How does a small protein grip a surface where greasy side chains lie among charged ones? It has to cover the hydrocarbon, and it has to offer something to any polar group it takes away from water. That is the problem posed by a largely helical site on our target, a tetratricopeptide repeat protein from a Gammaproteobacteria bacterium.

Here is the target: MDMLQSLLKLYDEGQDNVLLRFSLGNEYFKRERYDEAEHHLRAALAHDPEYSAAWKILGRTLADAGRPLEAVAVFERGIEVAEGRGDIQAAKEMRVFLKRARKAVEGGGAG

And here is the starting binder, a nanobody: DVQLVESGGGLVQPGGSLRLSCAASESISNIFSLAWYRQGPGEQRELVAVIIIGDTTAYADSVKGRFTISRDNAKNMVYLLMSNLRPEDTAVYYCNRVNYEPWGQGTQVTVSS

The two are predicted to dock like this:
């Protein structure tokens, strides 16, 4: 049973918490299943809005799905969260992605 | 489900200002993202402003510095303050949850030179 199938089994059995939702979202992101990734990452952030990694992966999901304006807002919020928690590495990573998303907004509009 | 109804459109002169309103039928405090879109004549609908949980905002380059999205969770309202309006801002404006259907009727903004 692969990782996604294992996570989905737990979810189907009724588990619903920040770590499970993040893990599902991240797994869908890696598989380029952006709608499913977004769904679970938003649920992870509903459980814990201070979860820096979920902000990062959600922003990347939106950018890779061709939705850079939304990604900009998500990365900006995620940087505030990461800095507020002292997570300097997460903030630095999101700034790189933020710069790319802003450039994509300039180049074609968000759609 | 949340119903969103746009209002506040009208005819304005170039350089003018207008505030659009979007009334929600229920609480918006837990809606992750809310946005204003517009669709000009013969054009595709485009996202012009977004506000997410925590009140972080982002804007399309065509409106940045001239438009301000905001929300009032106590009144279940989303706003778009538009200033320094130009003829190219002429469009039907829609308020919606981001990446969500169906769409409302929108509100017409006409900037006449």

Numbering is sequential along each chain, with no antibody scheme. The nanobody meets the site with its three CDR loops and some framework, and a script picks the changes, each made on the best design so far. Every structure and binding effect I describe is inferred by computation, and none is observed.

## Trial 1: Y59H and N99H

The predicted effect of Y59H with N99H is an increase in binding. In CDR2, Y59 grazes the target's L69 and V105, while histidine grazes only L69. In CDR3, H99 rests against the target's R67, as asparagine did. These contacts don't explain the gain, and I can't credit either change alone. Both carry forward.

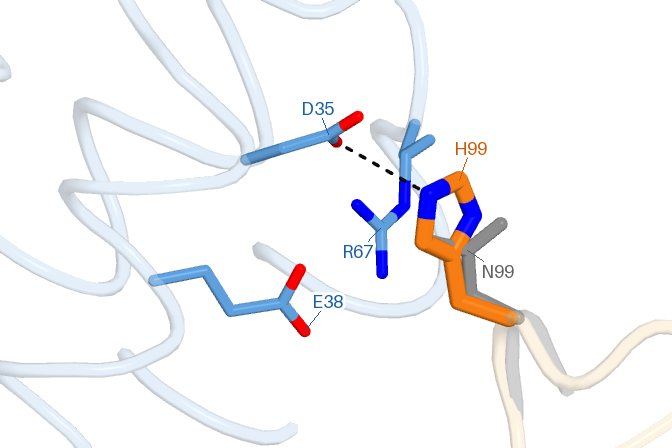
N99H near the target's D35, E38 and R67, with the old side chain gray, the new one orange and target residues blue. Dashes in these pictures mark polar contacts in a single prediction; some don't hold up in repeat predictions, and the text doesn't count them.

## Trial 2: T56N

The computed binding call for T56N is a gain. This CDR2 threonine lies against the target's A73 and R77. Asparagine keeps R77 and adds a hydrogen bond to the target's E80, though both it and the binder's A58 lose touch with A73. An amide donating to a carboxylate plausibly outweighs that lost packing. We keep N56.

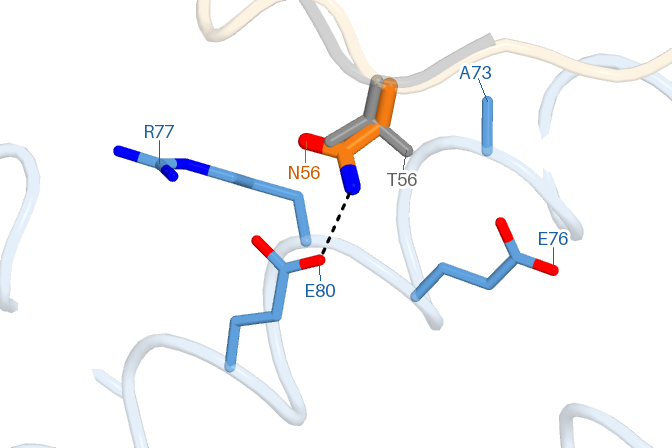
T56N with the target's A73, E76, R77 and E80.

## Trial 3: I53A and G54R

If the binder takes I53A and G54R, its complex is predicted to form far less readily. In CDR2, I53 only brushes the target's W55 and R77, and G54 brushes R77. The variant has no reliable pose, so its contacts are unknown. A new positive charge near R77 could be responsible, but so could the lost isoleucine.

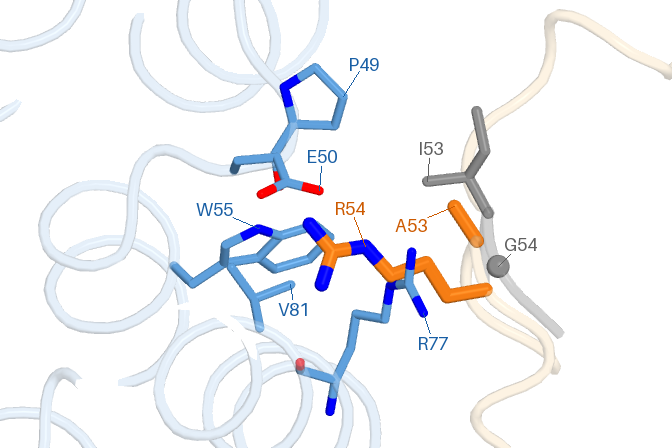
I53A and G54R, overlaid on the earlier pose, with the target's P49, W55 and R77.

## Trial 4: F32S

The way I read the prediction, F32S is a large loss for binding. The CDR1 phenylalanine nestles among the target's R42, L45, W55, L58 and V74, and with serine no convincing pose emerges. I infer that this mostly hydrophobic hollow needs filling, which a small polar side chain cannot do.

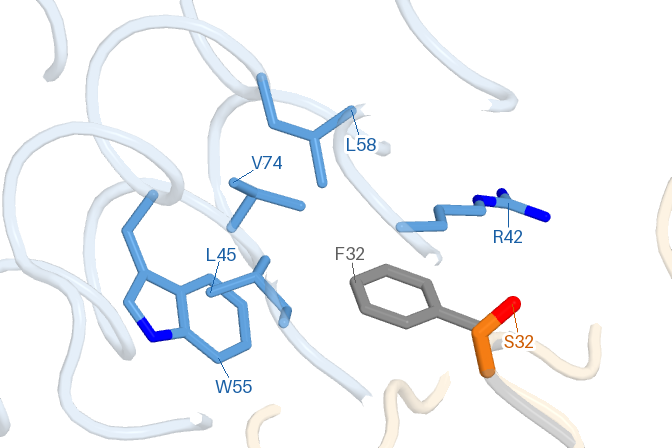
F32S, overlaid on the earlier pose, among the target's R42, L45, W55, L58 and V74.

## Trial 5: F32Y and I53F

For F32Y with I53F, the modelled change in binding is a steep decrease. The binder's placement becomes uncertain. Tyrosine keeps the ring but may push a hydroxyl toward the target's L58 and V74, while phenylalanine at 53 changes the loop's bulk near the target's W55. Either could be at fault.

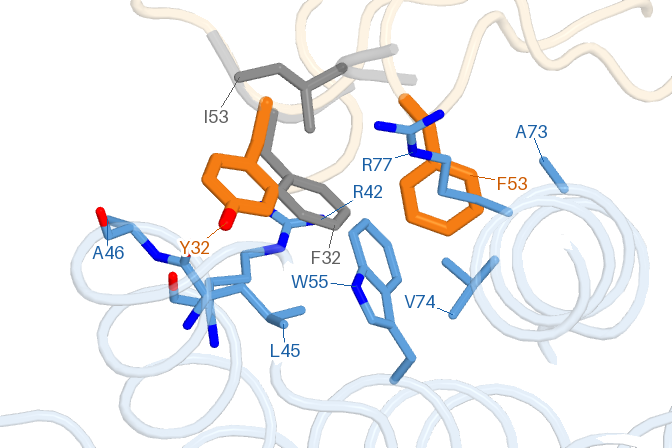
F32Y and I53F, overlaid on the earlier pose, with the target's L45, W55, V74 and R77.

## Trial 6: N56L

For N56L, the predicted verdict is a heavy loss. Leucine is about the size of asparagine, but cannot make its hydrogen bond to the target's E80. No dependable pose remains, and I suspect that this charged spot beside the target's R77 suits a polar group better.

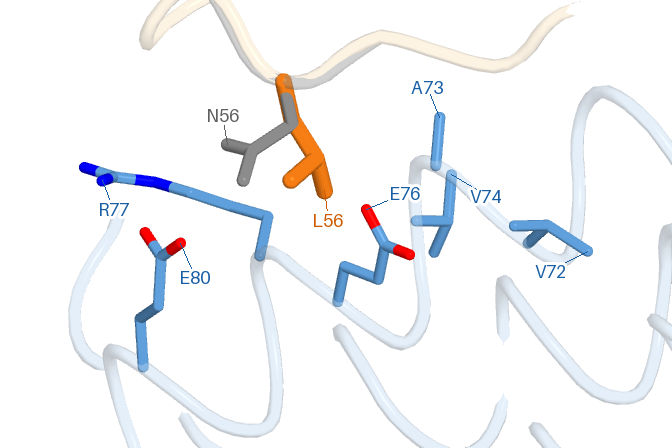
N56L, overlaid on the earlier pose, with the target's A73, E76, R77 and E80.

## Trial 7: A58Y and H59N

With A58Y and H59N, we expect the complex to form much less readily. The CDR2 alanine sits against the target's L69 and V72, while H59 only skims L69 and V105. The variant can't be placed with confidence. A tyrosine may not fit where a methyl group meets the helix, though H59N could contribute.

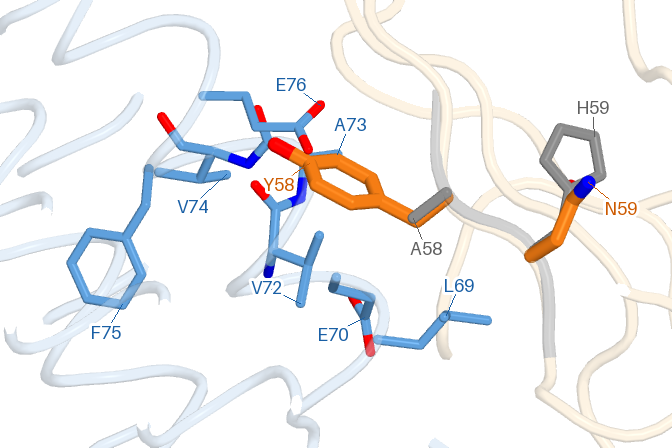
A58Y and H59N, overlaid on the earlier pose, with the target's L69, V72 and A73.

## Trial 8: N56W

As I see it, N56W is a major loss for predicted binding. Asparagine leans on the target's R77 and bonds to E80, whereas tryptophan leaves the pose unresolved. Its ring can also donate a hydrogen bond, so size and geometry probably matter here as well as polarity.

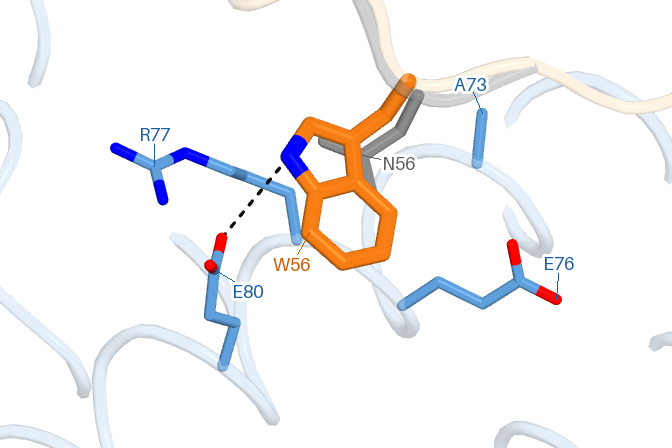
N56W with the target's A73, E76, R77 and E80.

## Trial 9: V50N and A58F

Computed binding shows a sharp decrease for V50N with A58F. In CDR2, V50 touches the target's L69 and E70, and A58 touches L69 and V72. No trustworthy pose survives. The pair may make this patch both too polar and too crowded, but I can't separate the effects.

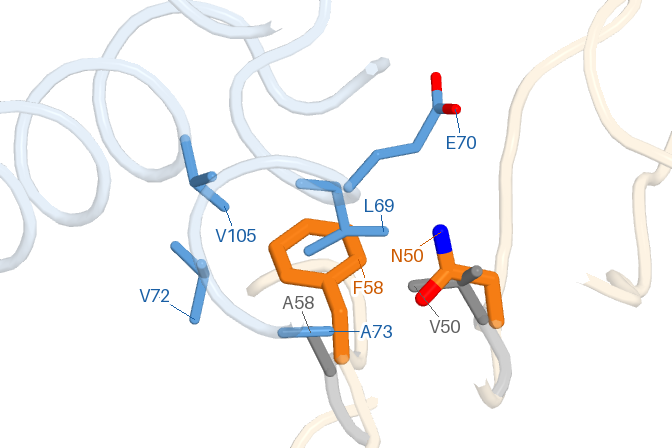
A58F and V50N, overlaid on the earlier pose, with the target's L69, E70 and V72.

## Trial 10: I53D

The modelled call for I53D is a large loss. Isoleucine hardly reaches the target's W55 and R77, yet aspartate leaves no credible pose, despite the positive charge nearby. Such faint contacts don't explain the result. Perhaps I53 supports the shape of CDR2.

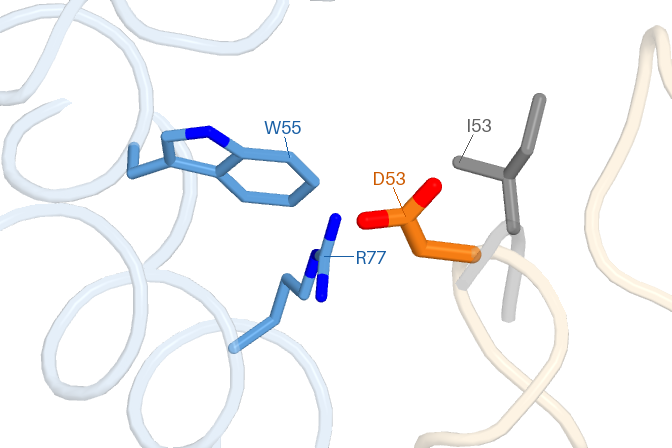
I53D, overlaid on the earlier pose, with the target's W55 and R77.

## Trial 11: T57F

If the binder undergoes T57F, the complex should, by prediction, form far less readily. This CDR2 threonine makes only glancing contact with the target's A73 and E76, and the phenylalanine variant has no settled pose. The contacts offer no explanation, though a branched residue might help maintain the local backbone.

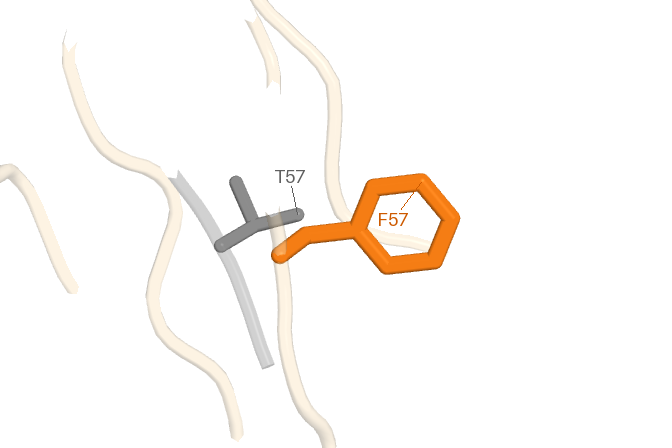
T57F, with no target residue close enough to be drawn.

## Trial 12: F32Q and G54P

I read F32Q with G54P as a severe loss of modelled binding. Glutamine replaces the ring that lies against the target's W55, L58 and V74 with a polar amide, and proline restricts a flexible backbone near the target's R77. Without a reliable pose, both remain suspects.

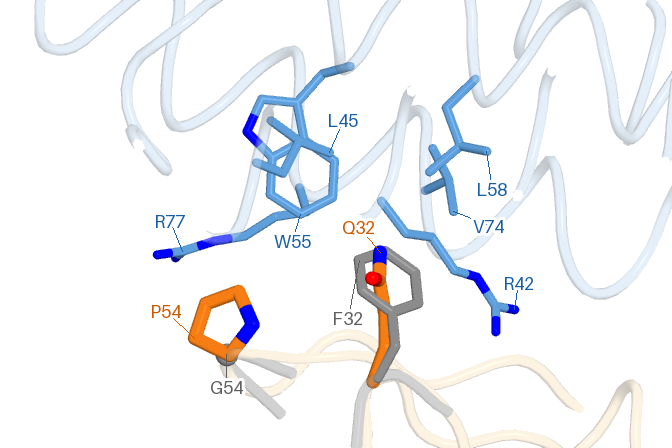
F32Q and G54P, overlaid on the earlier pose, with the target's W55, L58, V74 and R77.

## Trial 13: F32M and I53T

The predicted change for F32M with I53T is a large decrease in binding. Methionine stays hydrophobic but lacks the flat ring that sits by the target's W55, and threonine keeps isoleucine's branching but is smaller and polar. The pose is again in doubt. Broad resemblance seems insufficient at one or both positions.

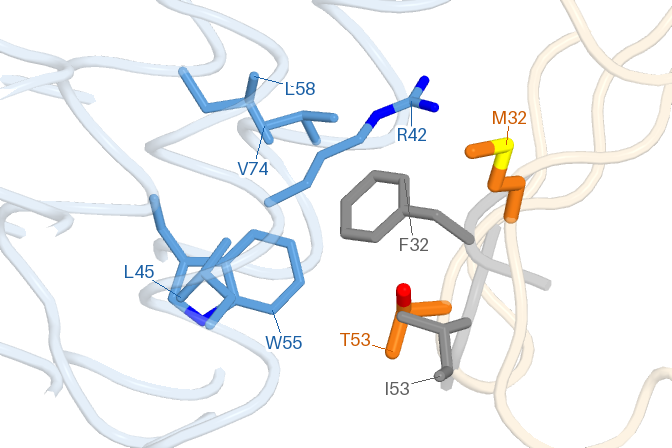
F32M and I53T, overlaid on the earlier pose, with the target's R42, L45, W55, L58 and V74.

## Trial 14: V98R and H99T

The computed call for V98R with H99T is a substantial loss. In CDR3, V98 rests on the target's E70 and H99 on its R67. After the changes the binder shifts, R98 ends up near the target's like-charged R42, and T99 holds no steady contact. Repulsion and lost packing may both contribute.

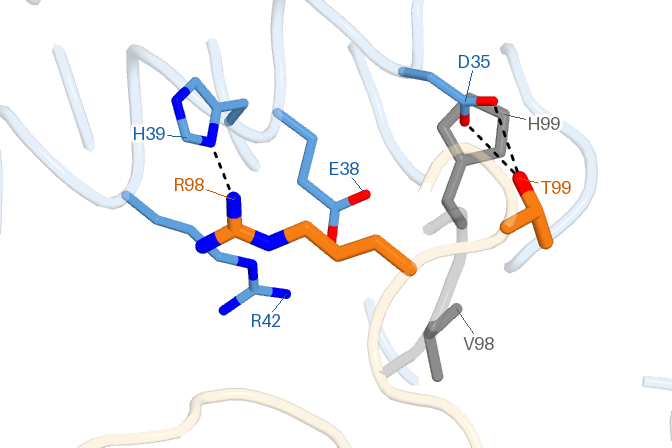
V98R and H99T, with the old binder overlaid on the new pose, near the target's D35, E38, H39 and R42.

## Trial 15: I52T

Given I52T, the complex is expected to form much less readily. This CDR2 isoleucine fits against the target's W55, A73, V74 and R77, and threonine yields no convincing pose. It probably leaves a gap and brings a hydroxyl onto a surface that favors hydrocarbon.

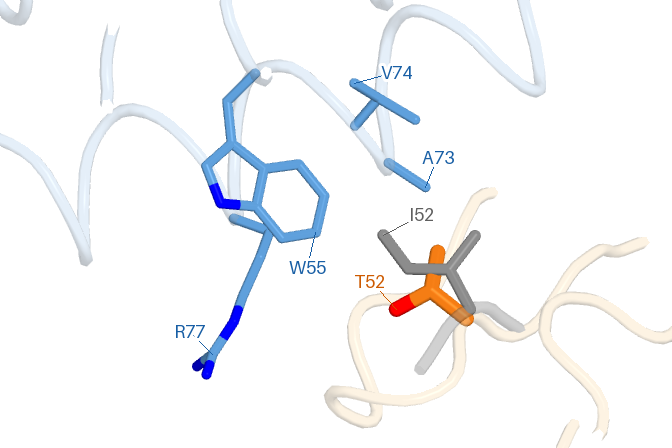
I52T, overlaid on the earlier pose, with the target's W55, A73, V74 and R77.

## Trial 16: V50A

To my eye, the prediction makes V50A a large loss for binding. Valine reaches the target's L69 and E70, while with alanine the placement becomes unreliable. Alanine is nonpolar too, so I infer that this position needs volume as well as greasiness.

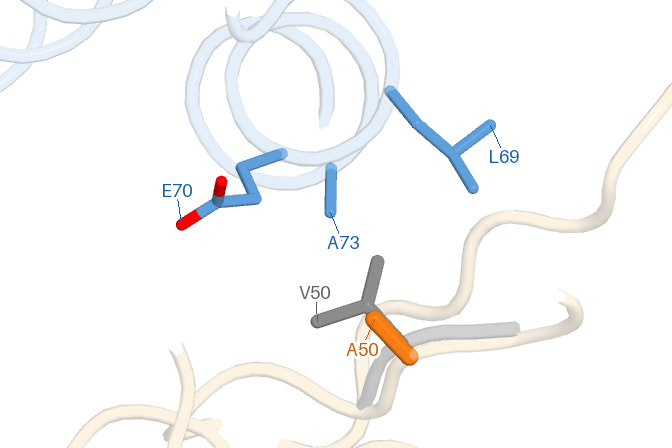
V50A, overlaid on the earlier pose, with the target's L69, E70 and A73.

## Trial 17: I53P

With I53P, modelled binding decreases sharply. Once more, replacing a residue that scarcely meets the target's W55 and R77 leaves no dependable pose. Proline may distort the backbone, but every variant lacking I53 fares badly in these predictions, which suggests a structural role for the isoleucine itself.

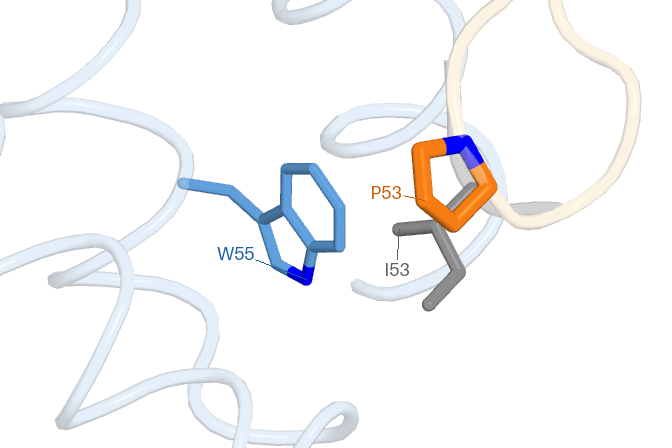
I53P, overlaid on the earlier pose, with the target's W55.

## Trial 18: G54Y and V98T

The predicted binding call for G54Y with V98T is a gain. Where glycine only grazed the target's R77, tyrosine lies against P49, W55 and R77, all good partners for an aromatic ring. Threonine, shaped much like valine, keeps the packing on the target's E70 and adds a hydrogen bond to it. Both look useful, though neither is tested alone, and both carry forward.

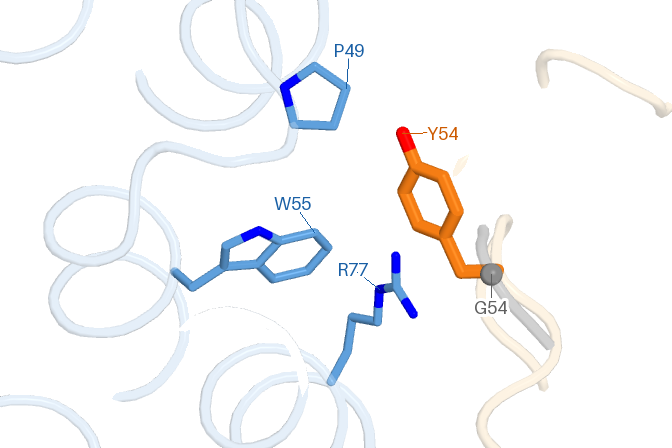
G54Y with the target's P49, W55 and R77.

## Trial 19: Y54F and N56D

If the binder takes Y54F and N56D, its complex is predicted to form less readily. Phenylalanine keeps tyrosine's contacts with the target's P49, W55 and R77. Aspartate still touches R77, but replaces the hydrogen bond to the target's E80 with like charges at close range. That repulsion is my likelier explanation, although the missing tyrosine hydroxyl may matter too. Neither change is kept.

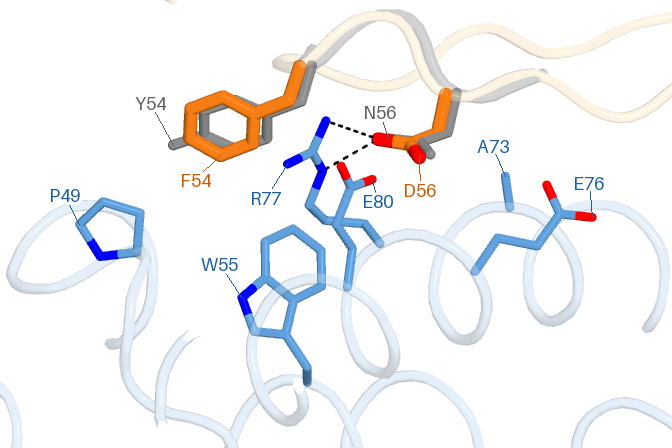
Y54F and N56D with the target's P49, W55, R77 and E80.

## What this target wants

The best design overall comes from trial 18 and carries G54Y, T56N, Y59H, V98T and N99H. It is predicted to bind far better than the start, with a confidently modelled interface.

Here is its sequence: DVQLVESGGGLVQPGGSLRLSCAASESISNIFSLAWYRQGPGEQRELVAVIIIYDNTAHADSVKGRFTISRDNAKNMVYLLMSNLRPEDTAVYYCNRTHYEPWGQGTQVTVSS

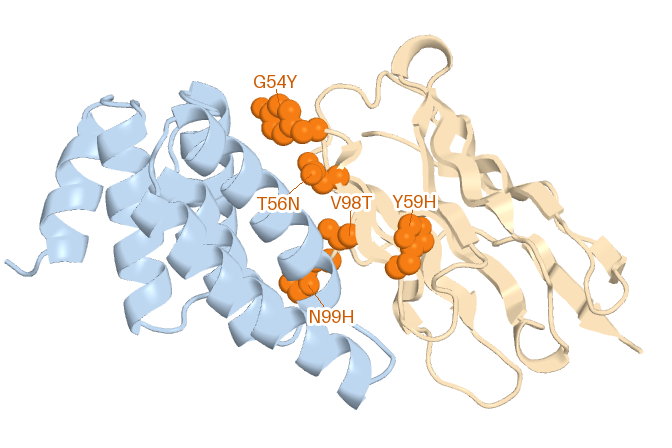
The whole final complex, with the target pale blue, the binder pale orange and side chains that differ from the start as orange spheres.

The predictions favor a closely fitted hydrophobic center. The binder's F32 sits among the target's R42, W55, L58 and V74, and its I52 covers W55, A73, V74 and R77. Around the target's L69, they favor valine at binder position 50 and probably a small residue at 58, with framework L47 alongside. At 54, a tyrosine extends the packing to the target's P49.

Around that center, they favor neutral side chains that donate hydrogen bonds to the target's acids. The binder's N56 meets E80, and its T98 meets E70. In the final model its H99 also bonds to D35 while resting on R67. The binder's D61 remains near the target's like-charged E106, a possible weakness that no trial tests.

The predictions argue against shrinking the hydrophobic residues or making them polar, against leucine or tryptophan at 56, and against replacing I53 or T57, however lightly they touch the target. From paired changes, and so less certainly, they also discourage large rings at 58 and like charges near the target's R42, R77 and E80.